User: The target is a putative lipoprotein from Bordetella holmesii.

Target sequence: MLKKLFLMAAFSLLAACSPRYDWRELDVAEGRVRAAFPAKVQTDSRDLVLAGHALRFSLASAQVDGAVFAVGYARLPAALRGRPAAGELGEALRRSLYTNLGVPPPAGGQPDGTLFEIHATDPAREAWLVGKIWVTADMLLEVVATGSRRSLSPEHAQEFLRSAVLLP

Starting minibinder sequence: NSRQELEEAYKAAEMYYEIALRQLKEVLERMRRRREEGGDEEEIEEDEEEERNVREFLEMIRETMERYERAFAQ

Computed backbone of the complex, before any changes:
């Protein structure tokens, strides 16, 4: 019995391997962010309005097993470049992520690069998101991992968020 | 204004919805190919699990977008 249980446990560990995760380091966001992505990266762009400002927002993302690993970026409008008011874009972006998970945003802002974690409270959804946001002199940047509890493990989310660094 | 914030959130959700749709199409095409080529049982089971996870994520995003659409119709 003990030998059979040990063999079953070893076999279960092999079956738990996730060959769909193939981490590769890339520079994205026009060379401003380096991150390790778990799969092929594609970039999608869309015009958005954020805090009353029109932006061309791009999302460089990889998808694995229903989870999304993304670096989002937009150049700041000329009127906001180098201005403290540009921080309102970072806060608006962060608030929109809370809103999309159905969670009230916390009061107040947070420093750039602060890790935040959002868990939807609807038991039918079990969605969650972990991210970081920066506003530099000329760019709005985000790094996000999101998915359901089934599709996105904390380990993979942490690996992605930890891999992401801003480049000069 | 909260209407503007909902519109902003909706547009962001649309980007993720389109990304998830692309993933679903890729999973379904891989599953079709493996059924035609006789892929091994473990690979087929992994694809089926991925399909379920992607559909779950799509459903969650769609429900969020529908909530906003109802708010916009008022």
């Amino acid at each position: 019995m003990l030998k059979k249980l040990f063999l079953m446990a070893a076999f279960s560990l092999l079956a738990a391997c996730s060959p769909r995760y193939d981490w590769r380091e890339l520079d994205v966001a026009e060379g401003r962010v380096r991150a390790a992505f778990p799969a092929k990266v594609q970039t999608d762009s869309r015009d958005l309005v954020l805090a009353g400002h029109a932006l061309r927002f791009s999302l460089a993302s990889a998808q694995v097993d229903g989870a999304v690993f993304a670096v989002g970026y937009a150049r700041l409008p000329a009127a906001l470049r180098g201005r403290p008011a540009a921080g309102e874009l970072g806060e608006a972006l962060r608030r929109s992520l809370y809103t999309n998970l159905g969670v009230p945003p916390p009061a107040g802002g947070q420093p750039d690069g602060t890790l935040f974690e959002i868990h939807a409270t609807d038991p039918a959804r079990e969605a969650w998101l972990v991210g970081k946001i920066w506003v530099t002199a000329d760019m709005l940047l985000e790094v996000v991992a999101t998915g359901s509890r089934r599709s996105l493990s904390p380990e993979h989310a942490q690996e992605f968020l930890r891999s992401a660094v801003l480049l000069p | 204004n909260s209407r503007q914030e909902l519109e902003e959130a909706y547009k962001a959700a649309e980007m993720y919805y389109e990304i998830a749709l692309r993933q679903l199409k890729e999973v379904l095409e891989r599953m079709r190919r493996r059924r035609e080529e006789g892929g091994d049982e473990e690979e087929i089971e992994e694809d089926e699990e991925e399909e379920r996870n992607v559909r779950e994520f799509l459903e969650m995003i769609r429900e969020t977008m529908e909530r906003y659409e109802r708010a916009f119709a008022q």

Reply: All structures and binding changes here are computed predictions, not measurements.

User: The first trial pairs p.Asp47Arg with p.Met60Trp in the binder's second helix. Asp47 has no steady contact, while Met60 rests against the target's Arg125, Ala127 and Ser148. Are they likely to reinforce the interaction?

Reply: No, they likely undermine it. Trp60 reaches the target's Leu101 and Ala120 but leaves Ser148, and Arg47 sits near the target's Arg20. Charge repulsion or the bulky ring could be responsible.

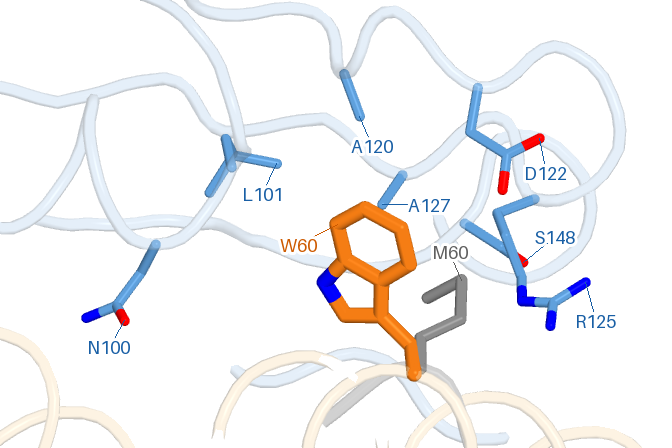
The p.Met60Trp site near target Leu101, Arg125 and Ala127, with the old side chain gray, the new orange and target residues blue. Here and below, any dashes link polar atoms that lie close in one sampled model; the text goes by what most predictions agree on, which may be fewer bonds.

User: In the first helix, Gln23 leans on the target's Gln63. Does p.Gln23His weaken predicted binding?

Reply: No, it strengthens it, and this becomes the working design. His23 keeps that contact, adds the target's Val64 and hydrogen-bonds to the backbone of Gly66, which may anchor the helix. The binder's Glu26 also gains a hydrogen bond to target Gln42.

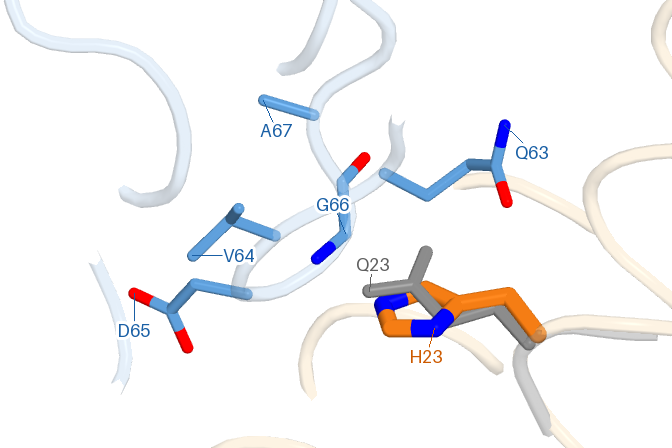
The p.Gln23His site with target Gln63, Val64 and Gly66.

User: Tyr16 lies against the target's Leu59, Val68 and Thr146, and Glu56 forms a salt bridge with its Arg150. True or false: p.Tyr16Ala with p.Glu56Ser weakens predicted binding.

Reply: True, by a large margin. The model cannot place this binder with confidence, so its contacts are unknown. Losing the ring's packing, the charge pair or both could explain it.

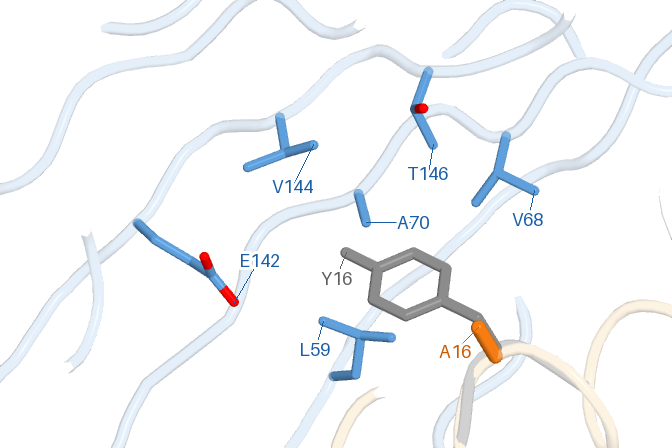
The p.Tyr16Ala site with target Leu59, Val68 and Thr146.

User: Asn1 grazes the target's Arg95 and Thr99, and Met60 still meets its Arg125, Ala127 and Ser148. Up, down or flat: predicted binding after p.Asn1Leu with p.Met60Phe?

Reply: Flat, so neither is kept. Leu1 settles against target Thr99, while Phe60 trades Ser148 for Leu101 and Ala120. An aromatic ring seems tolerable here, at least in this pairing.

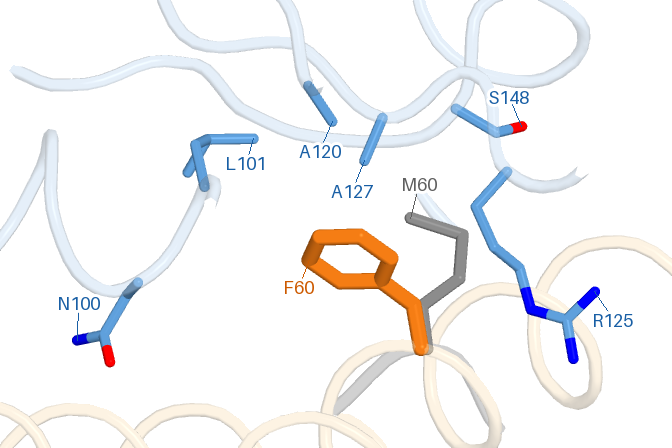
The p.Met60Phe site with target Leu101, Ala120, Arg125 and Ala127.

User: Glu8 contacts the target's Val49 and Leu50 and hydrogen-bonds to its Ala51 backbone. Ala9 meets target Thr99 and makes a backbone hydrogen bond to Asn100. Can I order p.Glu8Asp with p.Ala9Gly without worrying about losing binding?

Reply: No, predicted binding drops. Asp8 keeps only target Leu50, and Gly9 hardly reaches Asn100. Aspartate may be too short, and glycine may loosen the helix.

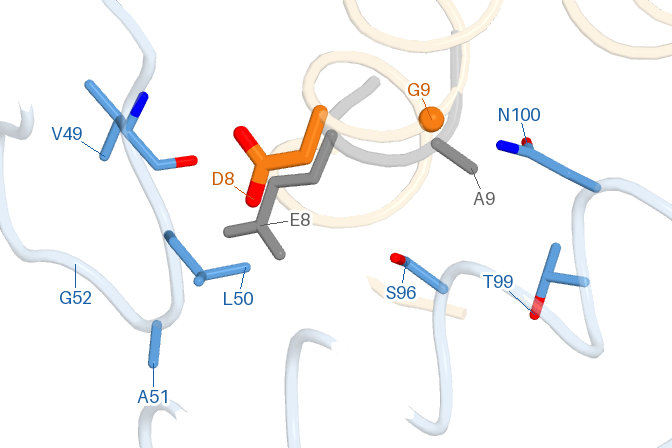
The p.Glu8Asp and p.Ala9Gly sites with target Val49, Leu50, Thr99 and Asn100.

User: Leu28, in the first helix, makes no lasting target contact. Is p.Leu28Glu expected to increase affinity?

Reply: No, little change is expected, and the working design stands. Glu28 also stays clear of the target. The binder's Glu14 loses its salt bridge to target Arg46, apparently at little cost.

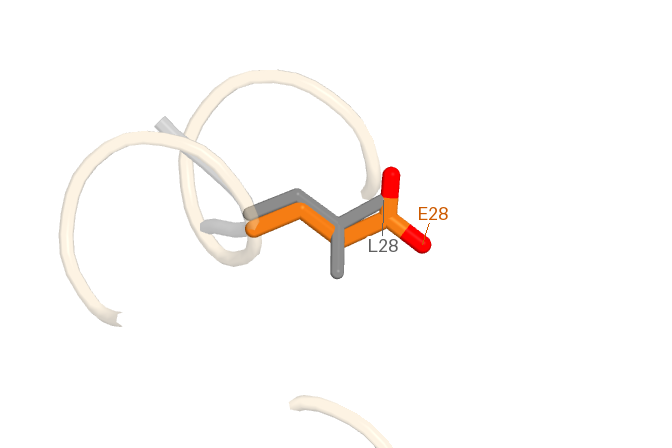
The p.Leu28Glu site, with no target residue close enough to draw.

User: Back to Tyr16, which covers the target's Leu59, Val68 and Thr146. Is p.Tyr16His likely to reinforce the interaction?

Reply: No, it likely undermines it severely. His16 only brushes target Leu59, and the binder's Ile19 loses its hold on Leu59 and Val68. This largely nonpolar patch on the target's strands seems to need a bigger, more hydrophobic ring.

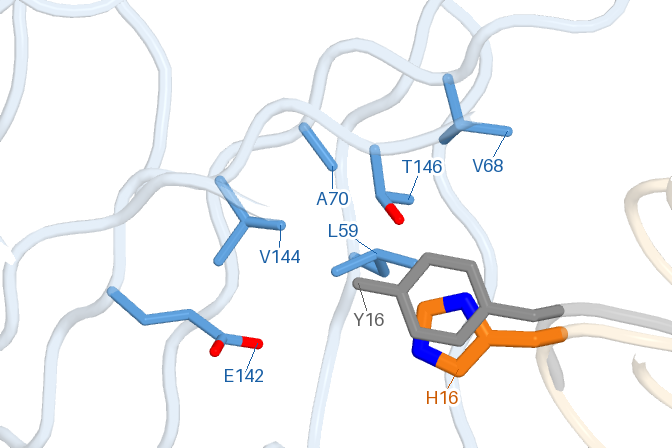
The p.Tyr16His site with target Leu59, Val68 and Thr146.

User: Arg22 hydrogen-bonds to the target's Gln42 and forms a salt bridge with its Asp44. Val54 sits against target Gly66. Does p.Arg22Tyr with p.Val54Ile weaken predicted binding?

Reply: Yes, greatly. Tyr22 rests on target Gln42 without either polar bond, and Ile54 only skims Asp65 and Gly66. The hydrogen bonds from binder His23 and Glu26 also go. Lost charge pairing or a poor fit at position 54 may be the cause.

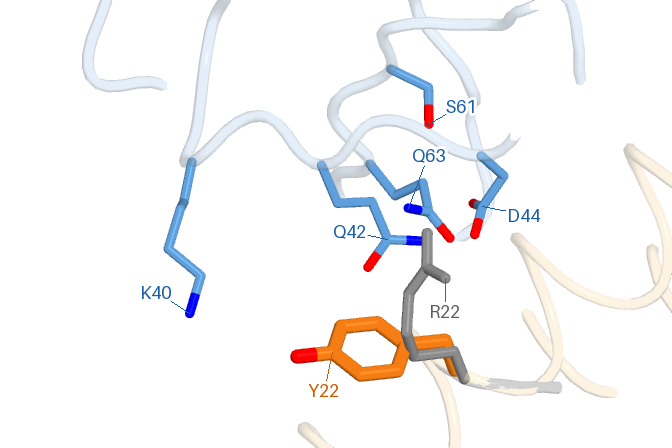
The p.Arg22Tyr site with target Gln42 and Asp44.

User: Ala13 lightly touches the target's Asn100, and Glu46's backbone hydrogen-bonds to its Arg20. True or false: p.Ala13Thr with p.Glu46Ala weakens predicted binding.

Reply: True, it becomes weaker. Ala46 keeps the backbone bond and Thr13 hydrogen-bonds to target Asn100, but the binder's Ala9 loses its contacts with Thr99 and Asn100. Threonine may displace the helix slightly, though neither substitution is isolated.

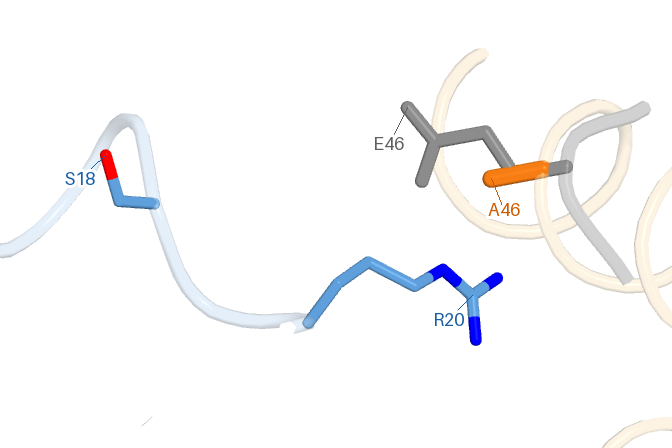
The p.Glu46Ala site with target Ser18 and Arg20.

User: Ala12 just reaches the target's Asn100, and Val54 still lies against its Gly66. Up, down or flat: predicted binding after p.Ala12Ile with p.Val54Ser?

Reply: Up, and both join His23 in the working design. Ile12 makes light contact with the target's Leu48, Leu50, Leu93, Ser96, Leu97 and Asn100, while Ser54 hydrogen-bonds to the Gly66 backbone. Filling a leucine-lined hollow and satisfying a polar backbone group could each help.

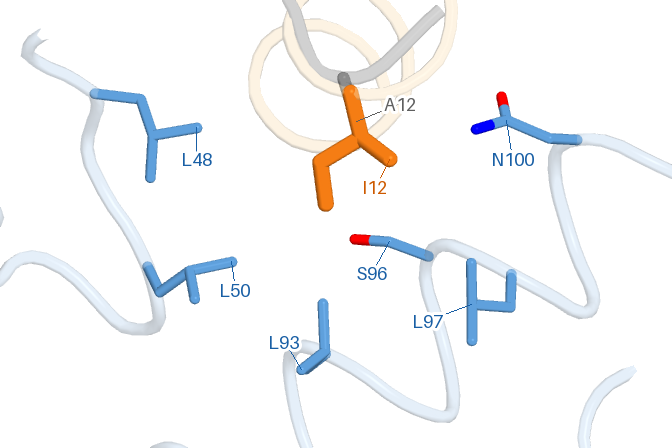
The p.Ala12Ile site with target Leu48, Leu50, Leu93 and Leu97.

User: Ala9 now rests on the target's Ser96 and Thr99, keeping its backbone bond to Asn100. Can I order p.Ala9Leu without worrying about losing binding?

Reply: Yes, predicted binding holds steady, though the substitution is not kept. Leu9 adds packing against target Asn100, but the binder's Tyr68 lets go of Thr99, so gain and loss may cancel.

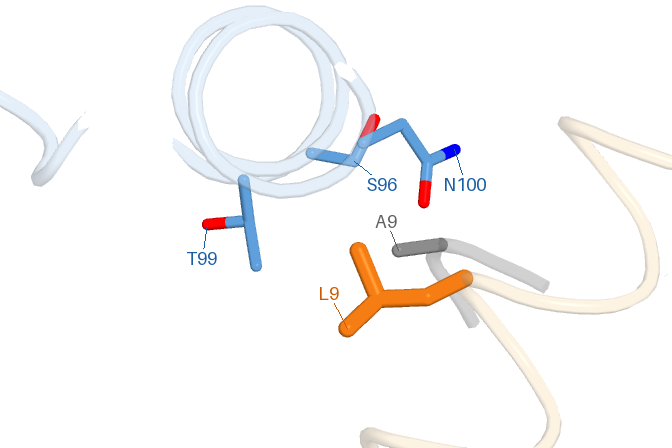
The p.Ala9Leu site with target Ser96, Thr99 and Asn100.

User: Glu14 now has no steady contact, and Glu26 hydrogen-bonds to the target's Gln42. Is p.Glu14Phe with p.Glu26Gln expected to increase affinity?

Reply: No, little change is expected, and neither carries forward. Phe14 finds no partner and Gln26 only grazes target Gln42, which suggests that hydrogen bond is dispensable.

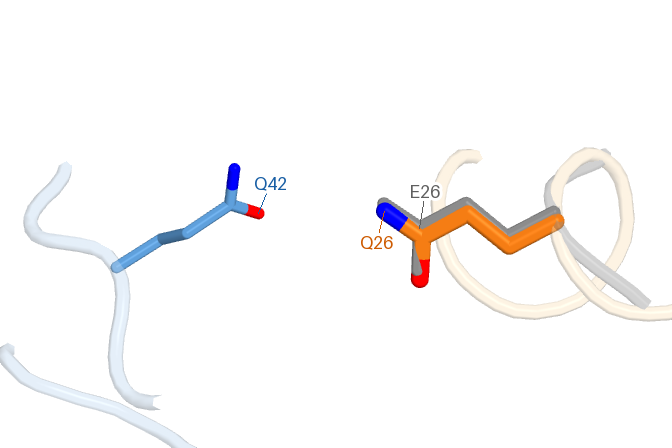
The p.Glu26Gln site with target Gln42.

User: Ile12 sits loosely among the target's Leu48, Leu50, Leu93 and Leu97. Is p.Ile12Val likely to reinforce the interaction?

Reply: No, it likely leaves it about the same, so Ile12 stays. Val12 loses target Leu50 but keeps the other light contacts, and binder Tyr16 picks up target Val144. Either branched hydrophobic side chain seems to fit.

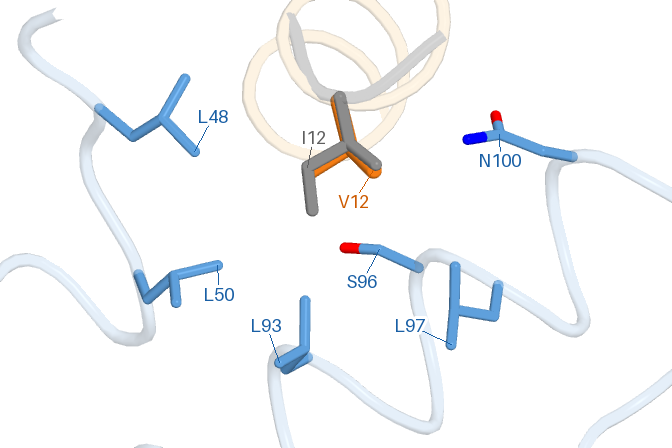
The p.Ile12Val site with target Leu48, Leu50, Leu93 and Leu97.

User: Glu50 lies against the target's Asp65 and hydrogen-bonds to its backbone. Met60 contacts target Arg125, Ala127 and Ser148. Does p.Glu50Tyr with p.Met60Asp weaken predicted binding?

Reply: Yes, it does. Tyr50 swaps the backbone bond for one to target Arg20, and Asp60 gives up its packing for a salt bridge with Arg125. The binder's Asn53 loses its hydrogen bond to target Arg150, and binder Arg30 and Arg34 end up near the like-charged Arg20. The new bonds probably fail to repay these costs.

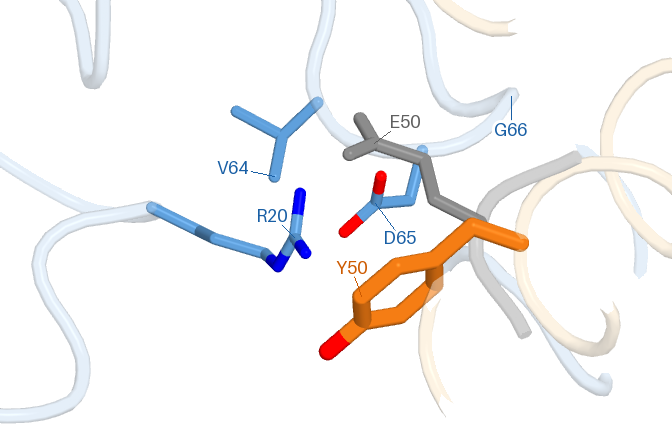
The p.Glu50Tyr site with target Arg20 and Asp65.

User: Leu6 only brushes the target's Thr99. True or false: p.Leu6Lys weakens predicted binding.

Reply: False, it barely shifts, and the working design stands. Lys6 has no lasting contact, and binder Tyr68 loses its hydrogen bonds to the backbone of target Thr99 and Asn100. These contacts appear to be peripheral.

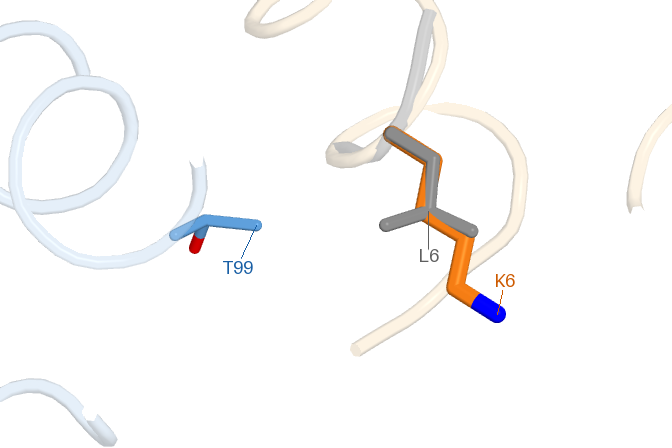
The p.Leu6Lys site with target Thr99.

User: Which design comes out best?

Reply: The one carrying p.Ala12Ile, p.Gln23His and p.Val54Ser. It is predicted to bind better than the starting design, with a confidently modelled interface.

Final sequence: NSRQELEEAYKIAEMYYEIALRHLKEVLERMRRRREEGGDEEEIEEDEEEERNSREFLEMIRETMERYERAFAQ

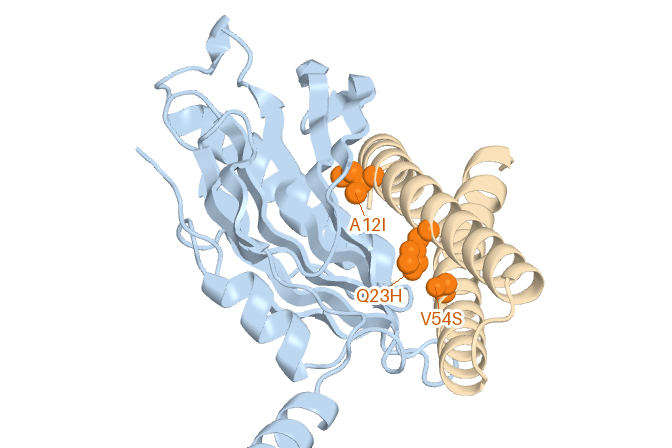
The final complex, with the target pale blue, the binder pale orange and the side chains that differ from the start as orange spheres.

User: What does this target want from a binder?

Reply: The predictions favor a large aromatic side chain at binder position 16, where tyrosine, alongside Ile19, covers the target's Leu59 and Val68. They also favor His23 bonding to the backbone of target Gly66. A branched hydrophobic residue at 12, facing the target's leucines, and a small hydrogen-bonding serine at 54 are favored as a pair.

On evidence from paired substitutions, they favor keeping Arg22 against target Asp44, Glu56 against Arg150, Glu8 and Glu50 long enough to reach the target's backbone, and methionine or phenylalanine at 60. Binder positions 6, 14, 26 and 28 look tolerant, and position 9 accepts alanine or leucine.

The clearest thing to avoid is shrinking Tyr16. Less certainly, the predictions disfavor glycine at 9, threonine at 13, tryptophan or aspartate at 60, and positive charge near the target's Arg20.